# Fitting a minibinder to an SMI1/KNR4 family protein

The starting design is a 63-residue minibinder that lays three strands against a helix of its target, an SMI1/KNR4 family protein from Bacillales. Nothing here is measured in a lab: every structure is computed, and so is every outcome.

Target: MDWIFESINNGVTNEEIVAAQAKLGVLLPNDFLELMKKSNGGYINYDKRAFPIDFNIESGDAFIEVEEIMGVHEEGILLSEYLIQEWDLPRNLVLFAGSGHAWLGFNYEGRDIPNVVYVEPDDGGDGNNFHVIAETFTEFISKLDDPDKYFD

Starting design: RILEAEHIDFSKAKSDEEIQRLLDAFIAKSLKKYADLAYVYQEFFDDNGRLVTYALFFFNKNQ

Predicted structure:
């Protein structure tokens, strides 16, 4: 997995991982945990902040902007239950990136090993705009690209 | 849905034999404590492939 962080935070500990998984009620993907052990979340290098897409999103962009990976802590992925309720998102997600109207998460719906999804809030009761964008966290990271390619 | 978790740390163990003895005791104790629950385990290794943490996660059977 290529290194994507613009700076290094302290890595997550095994004890913190065990506690986080117990609180979330799921096991987190090993490839995600290996990254979090090296740096527990952080801001992404500017040339790796675009995930290219072929479906329609609220912004109208041809990519999802990803500024930060949320770490394994109370201010990161452990906010998932609160954020799901606050933004009216589908259940069974662990959110690792996003804000407001565009979220990225691990999807455990019918799965022990999650895939990676993009989701928007359920505005107006028509359901969430919901797309599987990668089968693994490693695949998701590998597709992050330079946003400048998607503008002039 | 995870109801309970237990873990043990081996960072101070001096040999693989000591790790195995501690692990066997930890598993036996934990499974007895939660005898009516289903479980899964998780292993954590250092860069040398040495087991440093072992965790058990317990949940209701038939869930």
């Amino acid at each position: 997995m290529d290194w994507i962080f613009e700076s290094i935070n302290n890595g997550v500990t095994n004890e913190e991982i065990v506690a986080a998984q117990a609180k979330l009620g799921v096991l987190l993907p090993n490839d995600f945990l290996e990254l979090m052990k090296k740096s527990n979340g952080g801001y992404i290098n500017y040339d790796k902040r675009a995930f290219p897409i072929d479906f329609n999103i609220e912004s109208g962009d041809a990519f999802i902007e990803v500024e930060e990976i949320m770490g394994v802590h109370e201010e990161g992925i452990l906010l998932s239950e609160y954020l799901i309720q606050e933004w009216d998102l589908p259940r069974n997600l662990v959110l690792f990136a996003g804000s407001g109207h565009a979220w990225l998460g691990f999807n455990y719906e019918g799965r022990d090993i999650p895939n990676v999804v993009y989701v928007e809030p359920d505005d107006g009761g028509d359901g969430n705009n919901f797309h599987v964008i990668a089968e693994t966290f490693t695949e998701f990271i590998s597709k992050l690209d330079d946003p400048d390619k998607y503008f002039d | 849905r995870i109801l309970e978790a237990e873990h043990i740390d081996f960072s101070k163990a001096k040999s693989d034999e000591e790790i195995q003895r501690l692990l066997d005791a930890f598993i036996a104790k934990s499974l007895k404590k939660y005898a009516d629950l289903a479980y899964v385990y998780q292993e954590f290794f250092d860069d040398n492939g040495r087991l440093v943490t072992y965790a058990l996660f317990f949940f209701n059977k038939n869930q």

Binder residues H7, F44, A55 and F57 gather around V18 on the target helix. Binder T53 and Q42 form hydrogen bonds to target N14 and Q21, respectively, while binder I2 reaches the loop beyond the helix. Each round makes replacements in the best binder so far, called the working design.

## The strands facing the target helix

Round 1 combines A35P, Y41H and T53Y. Of the old residues, only T53, on the third strand, has a steady partner, target N14. How does the variant compare with the starting design in predicted affinity?

Result: It outperforms the start and becomes the working design. Y53 gives up the hydrogen bond but lies against target N14, E15 and V18. Binder I2 gains a backbone hydrogen bond to target G25 and leaves target A22, while binder H7 leaves target E15. The ring's broader coverage plausibly helps, though the three replacements share the credit.

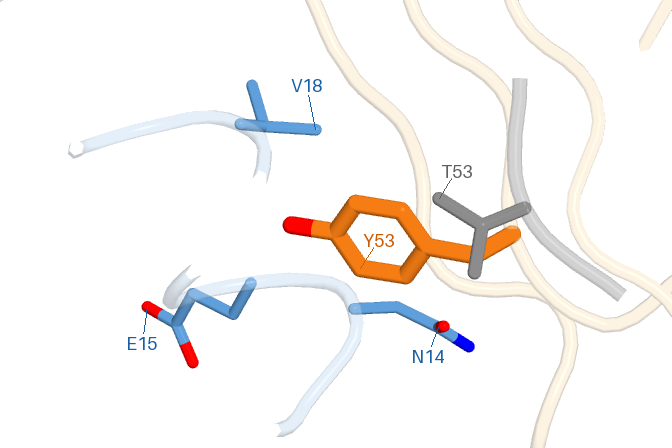
T53Y beside target N14, E15 and V18, with the old side chain gray, the new one orange and target residues blue. Dashes in these pictures mark polar contacts in a single prediction; a bond that most other predictions lack is treated as absent in the text.

Round 2 makes Q42M, F44M and Y53F. Binder Q42 bonds to target Q21, F44 meets target N14, I17, V18 and K37, and Y53 covers the start of the helix. Does this set improve predicted binding, or is it a liability?

Result: It is a severe liability and is dropped. The variant cannot be placed reliably on the target. It loses an amide, a ring and a hydroxyl together, and any of these could matter.

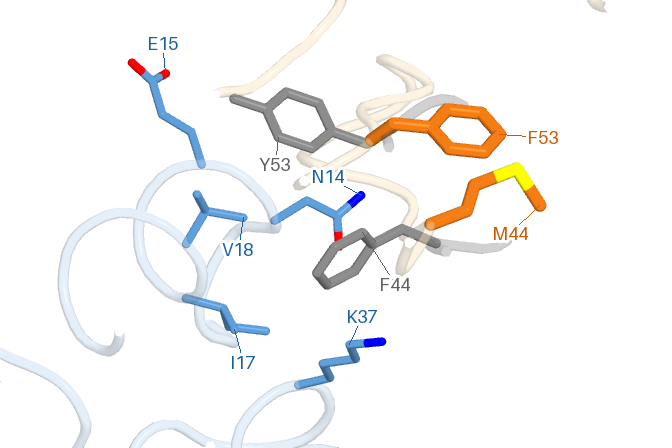
F44M and Y53F laid onto the earlier design's pose, with target N14, E15, I17, V18 and K37.

Round 3 tries H7P on the first strand, where histidine rests against target V18. Is the variant predicted to outperform the working design?

Result: Yes, and P7 is carried forward. Proline only grazes target V18, while binder I2 gains contact with target L27. Proline restricts the backbone, which may settle the binder's opening stretch against the target.

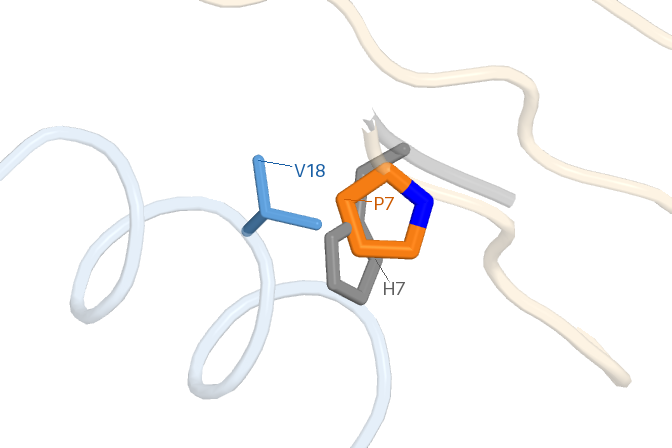
H7P beside target V18.

Round 4 tries F45L, at a second-strand position with no lasting target contact. What would you anticipate for modelled binding?

Result: Essentially no change, so F45 stays. Leucine does not engage the target either, which probably explains why the two hydrophobic side chains serve equally.

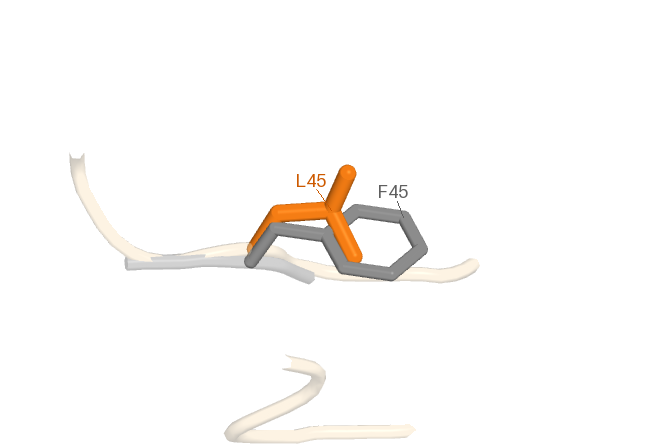
F45L, with no target residue close enough to draw.

Round 5 brings H41A, Y53T and F57Y. Binder H41 has no steady partner, Y53 covers target N14, E15 and V18, and F57 meets target V18, Q21 and L27. What verdict describes the predicted consequence for binding?

Result: Decline. It is a large one, and the working design stands. T53 bonds to target N14 but loses E15 and V18, Y57 bonds to target Q21, and A41 stays out of contact. Binder P7 also leans more fully on target V18. The new hydrogen bonds apparently cannot repay what is lost, perhaps because polar groups must shed water to form them.

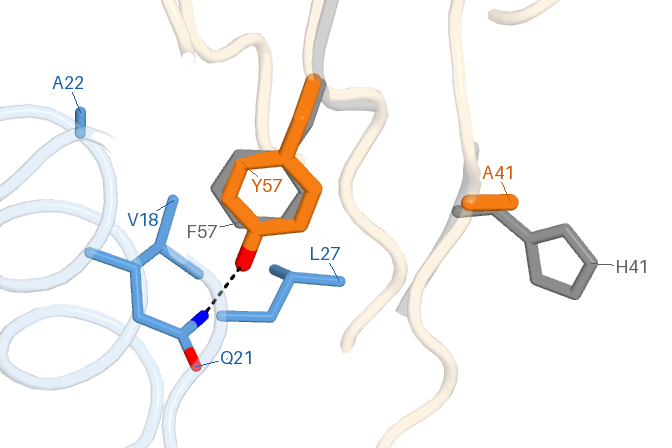
F57Y and H41A, with target V18, Q21, A22 and L27.

## The target loop and the helix face

Round 6 makes I2T, V40A and A55E. Binder I2 lies along target G25, V26 and L27, V40 brushes target L27, and A55 sits on target V18. Do these replacements weaken the predicted interaction?

Result: Yes, greatly, and none is kept. No dependable bound arrangement emerges. A charge pressed against valine could be costly, as could trimming the side chains by the loop, but the effects cannot be separated.

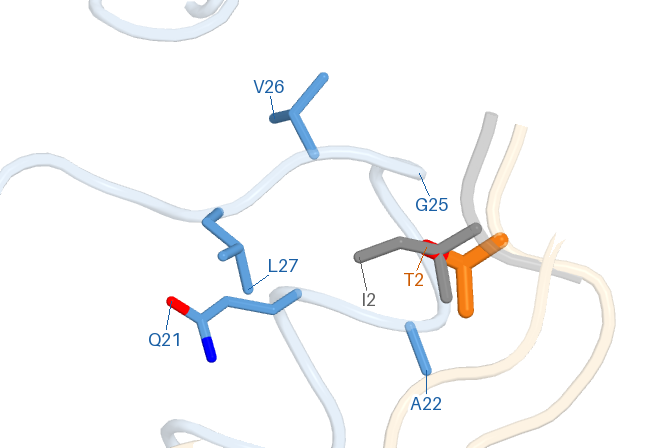
I2T laid onto the earlier design's pose, with target Q21, A22, G25, V26 and L27.

Round 7 tries Y53N alone, replacing the ring that spans target N14, E15 and V18. How does its predicted affinity compare with the working design's?

Result: It falls short, so Y53 stays. Asparagine forms a hydrogen bond to target N14 but no longer reaches E15 or V18. With this position isolated, the likely lesson is that covering the helix is worth more than that bond.

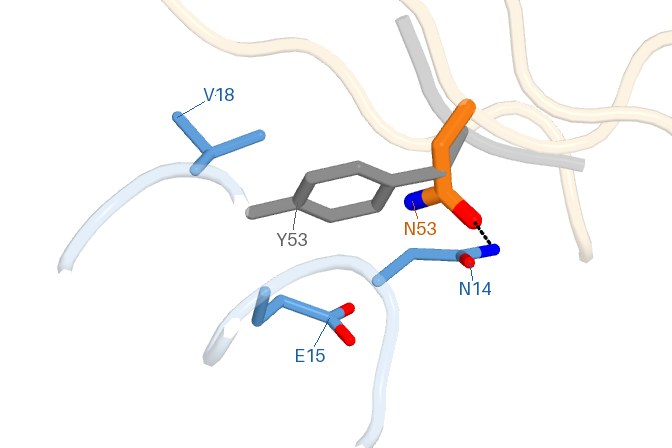
Y53N beside target N14, E15 and V18.

Round 8 combines V40T, F44V and A55R. Binder V40 skims target L27, F44 covers target N14, I17 and V18, and A55 adjoins target V18. Is the combination an asset to computed binding, or a liability?

Result: A heavy liability, and it is set aside. The variant has no trustworthy docked position. Valine may leave a gap where the ring was, and arginine may crowd a site suited to alanine, though neither can be singled out.

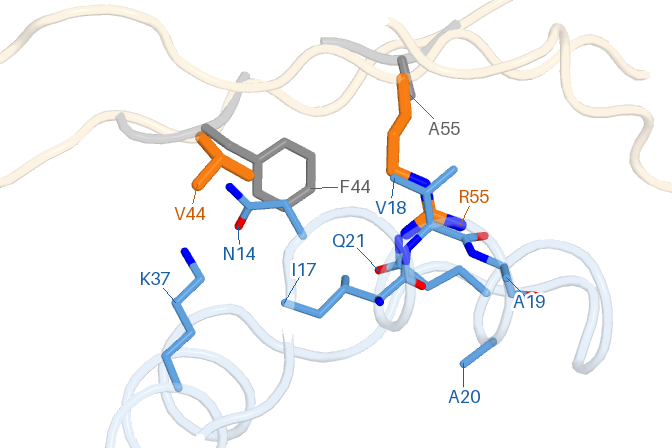
F44V and A55R laid onto the earlier design's pose, with target N14, I17, V18, A19, A20, Q21 and K37.

## The outskirts of the interface

Round 9 makes F10L in a loop, F45L on the second strand and F59H on the third. None of these phenylalanines touches the target consistently. Does the variant outperform the working design in predicted binding?

Result: Yes, and all three replacements are carried forward. The new residues make no steady contact either, so the contacts do not explain the gain. F45L was neutral alone, which points toward the other two or the combination.

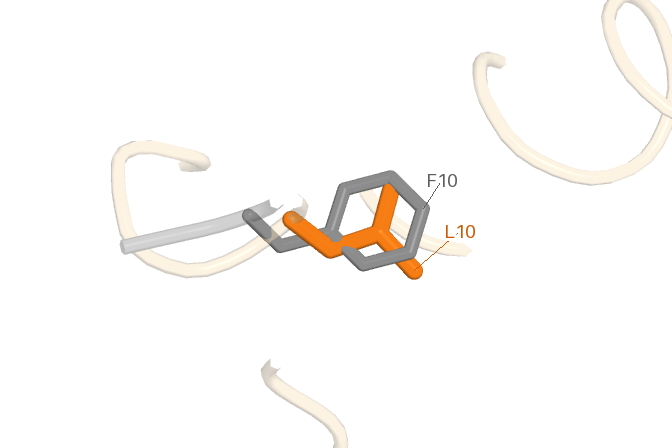
F10L, with no target residue close enough to draw.

Round 10 tries R1Q at the binder's tip, where arginine just reaches target G25. What outcome would you expect for computed binding?

Result: About the same, and R1 remains. Glutamine brushes target L24 and G25. Such light contact suggests that the positive charge here contributes little.

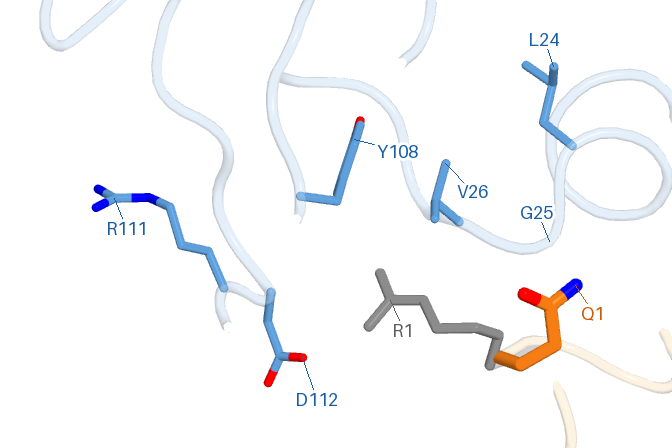
R1Q with target L24, G25, V26, Y108, R111 and D112.

## Around target N14, V18 and L27

Round 11 tries F44H on the second strand, where phenylalanine lies over target N14, I17 and V18. What happens to predicted binding?

Result: Decline. The drop is steep, so F44 stays. Histidine forms hydrogen bonds to target N14 and K37 and still meets I17, but loses V18. A smaller, more polar ring probably makes a poor cover for these branched hydrocarbon side chains.

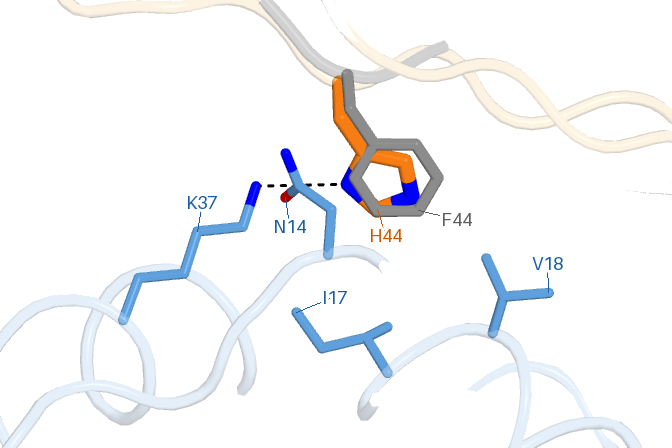
F44H beside target N14, I17, V18 and K37.

Round 12 brings P7T, P35A and Y53T. Binder P7 grazes target V18, P35 has no regular partner, and Y53 spans target N14, E15 and V18. Does the modelled interaction weaken?

Result: Yes, sharply, and the working design is unchanged. T7 touches as lightly as proline, and A35 stays out of contact. T53 again bonds to target N14 while giving up E15 and V18. That loss is the visible suspect, although removing the prolines may also loosen the backbone.

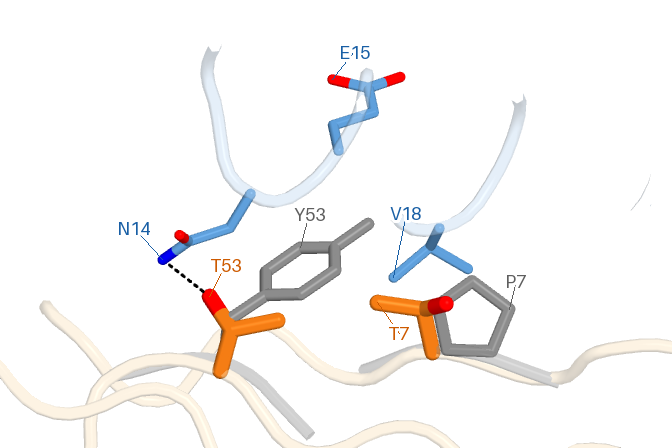
Y53T and P7T with target N14, E15 and V18.

Round 13 tries V40G, at a second-strand valine that only skims target L27. How does the variant measure up to the working design in predicted affinity?

Result: It falls short, and V40 is retained. Glycine loses that light contact. It also favors strands much less than valine does, so the cost may come partly from a less stable sheet.

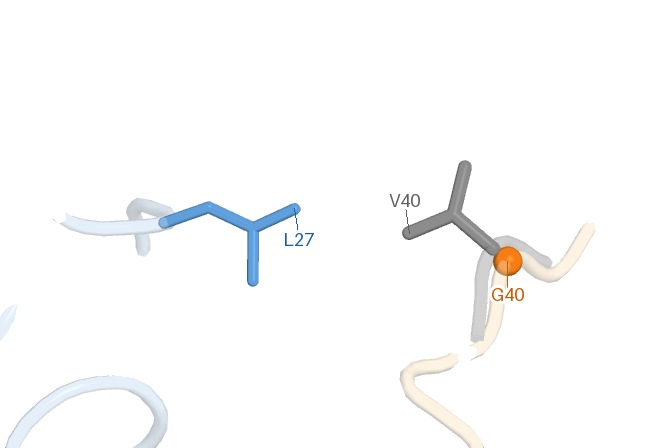
V40G beside target L27.

Round 14 combines R1D, Y53R and F57Y. Binder R1 brushes target G25, Y53 covers target N14, E15 and V18, and F57 bridges target V18, Q21 and L27. Do these replacements help predicted binding, or hurt it?

Result: They hurt it badly and are discarded. The complex is too uncertain to read contacts from. Arginine might seem a natural partner for target E15, but nothing here supports that pairing. Making both ring positions more polar may spoil the cover over target V18.

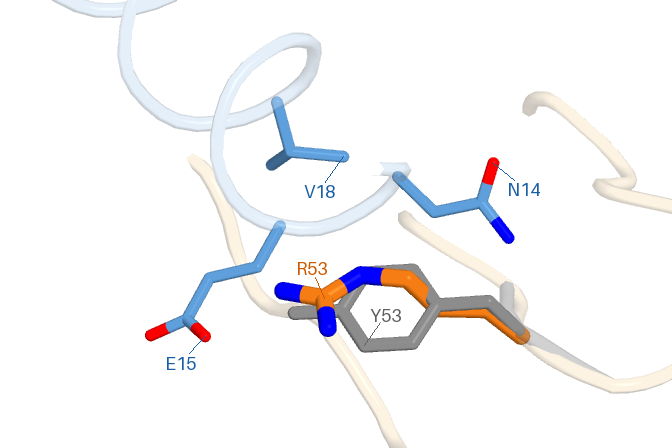
Y53R laid onto the earlier design's pose, with target N14, E15 and V18.

Round 15 makes R1K, A5R and F44V. Binder R1 lightly meets target G25, A5 grazes target V18 and A22, and F44 rests on target N14, I17 and V18. Is this variant expected to bind better than the working design?

Result: No, it underperforms by a wide margin and is not kept. No convincing placement is found. Shrinking F44 is a plausible cause, given round 11, though a bulky arginine near the helix could contribute.

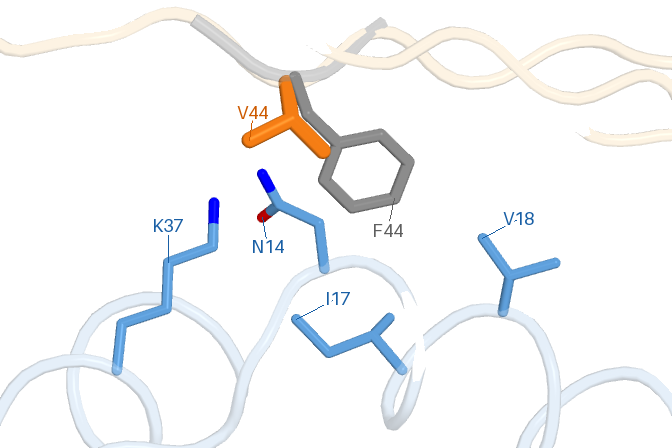
F44V laid onto the earlier design's pose, with target N14, I17, V18 and K37.

Round 16 brings P7Y, Y53T and H59F. Binder P7 just reaches target V18, Y53 lies across target N14, E15 and V18, and H59 has no steady contact. What would you anticipate for predicted binding?

Result: A large decline, so the working design holds. Y7 now lies against target E15 and V18, T53 retreats to target N14 and its hydrogen bond, and F59 stays out of contact. A ring at position 7 apparently cannot stand in for one at 53, at least when P7 and H59 are also lost.

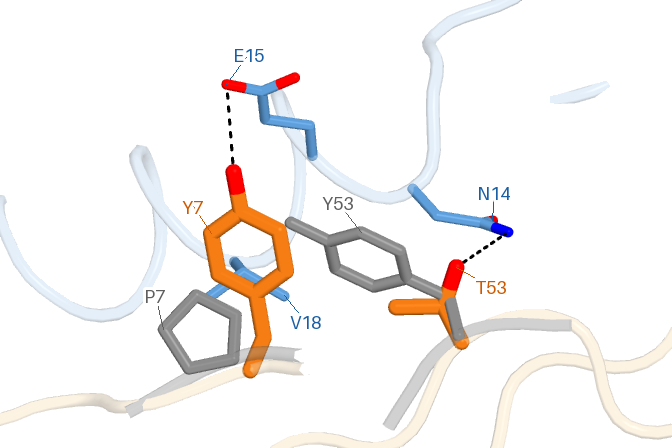
Y53T and P7Y with target N14, E15 and V18.

## The whole interface

The best design overall comes from round 9 and is predicted to bind far better than the start, with a confidently modelled interface. It carries H7P, F10L, A35P, Y41H, F45L, T53Y and F59H.

Final design: RILEAEPIDLSKAKSDEEIQRLLDAFIAKSLKKYPDLAYVHQEFLDDNGRLVYYALFFHNKNQ

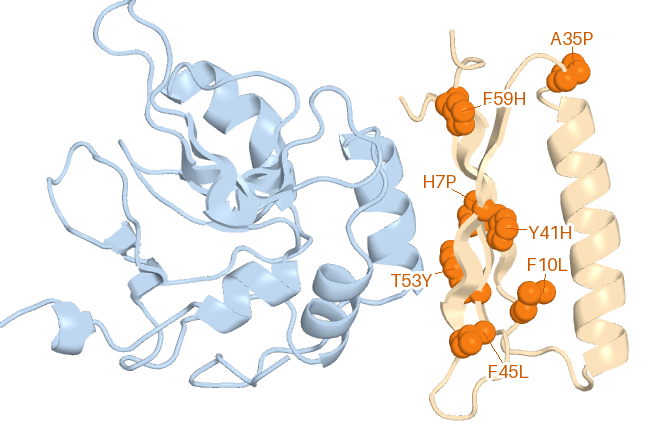
The final complex, with the target pale blue, the binder pale orange and side chains that differ from the start as orange spheres.

What does this target want from a binder? The predictions favor a broad, largely nonpolar cover around target V18, made by binder F44, Y53, A55 and F57. Single replacements support phenylalanine at 44 and tyrosine at 53. The case for a small residue at 55 and phenylalanine at 57 is less certain, since it rests on combined replacements.

Around that center, the favored design keeps binder Q42 bonded to target Q21, and binder I2 against the target loop with a backbone hydrogen bond to target G25. Within the binder, proline is preferred to histidine at 7 and valine to glycine at 40, while positions 1 and 45 tolerate the single replacements tried.

Charged side chains at binder positions 5, 53 and 55 appear only in combinations that fare much worse, so they deserve caution. Above all, the predictions argue against trading aromatic coverage of target V18 for hydrogen bonds from smaller polar side chains.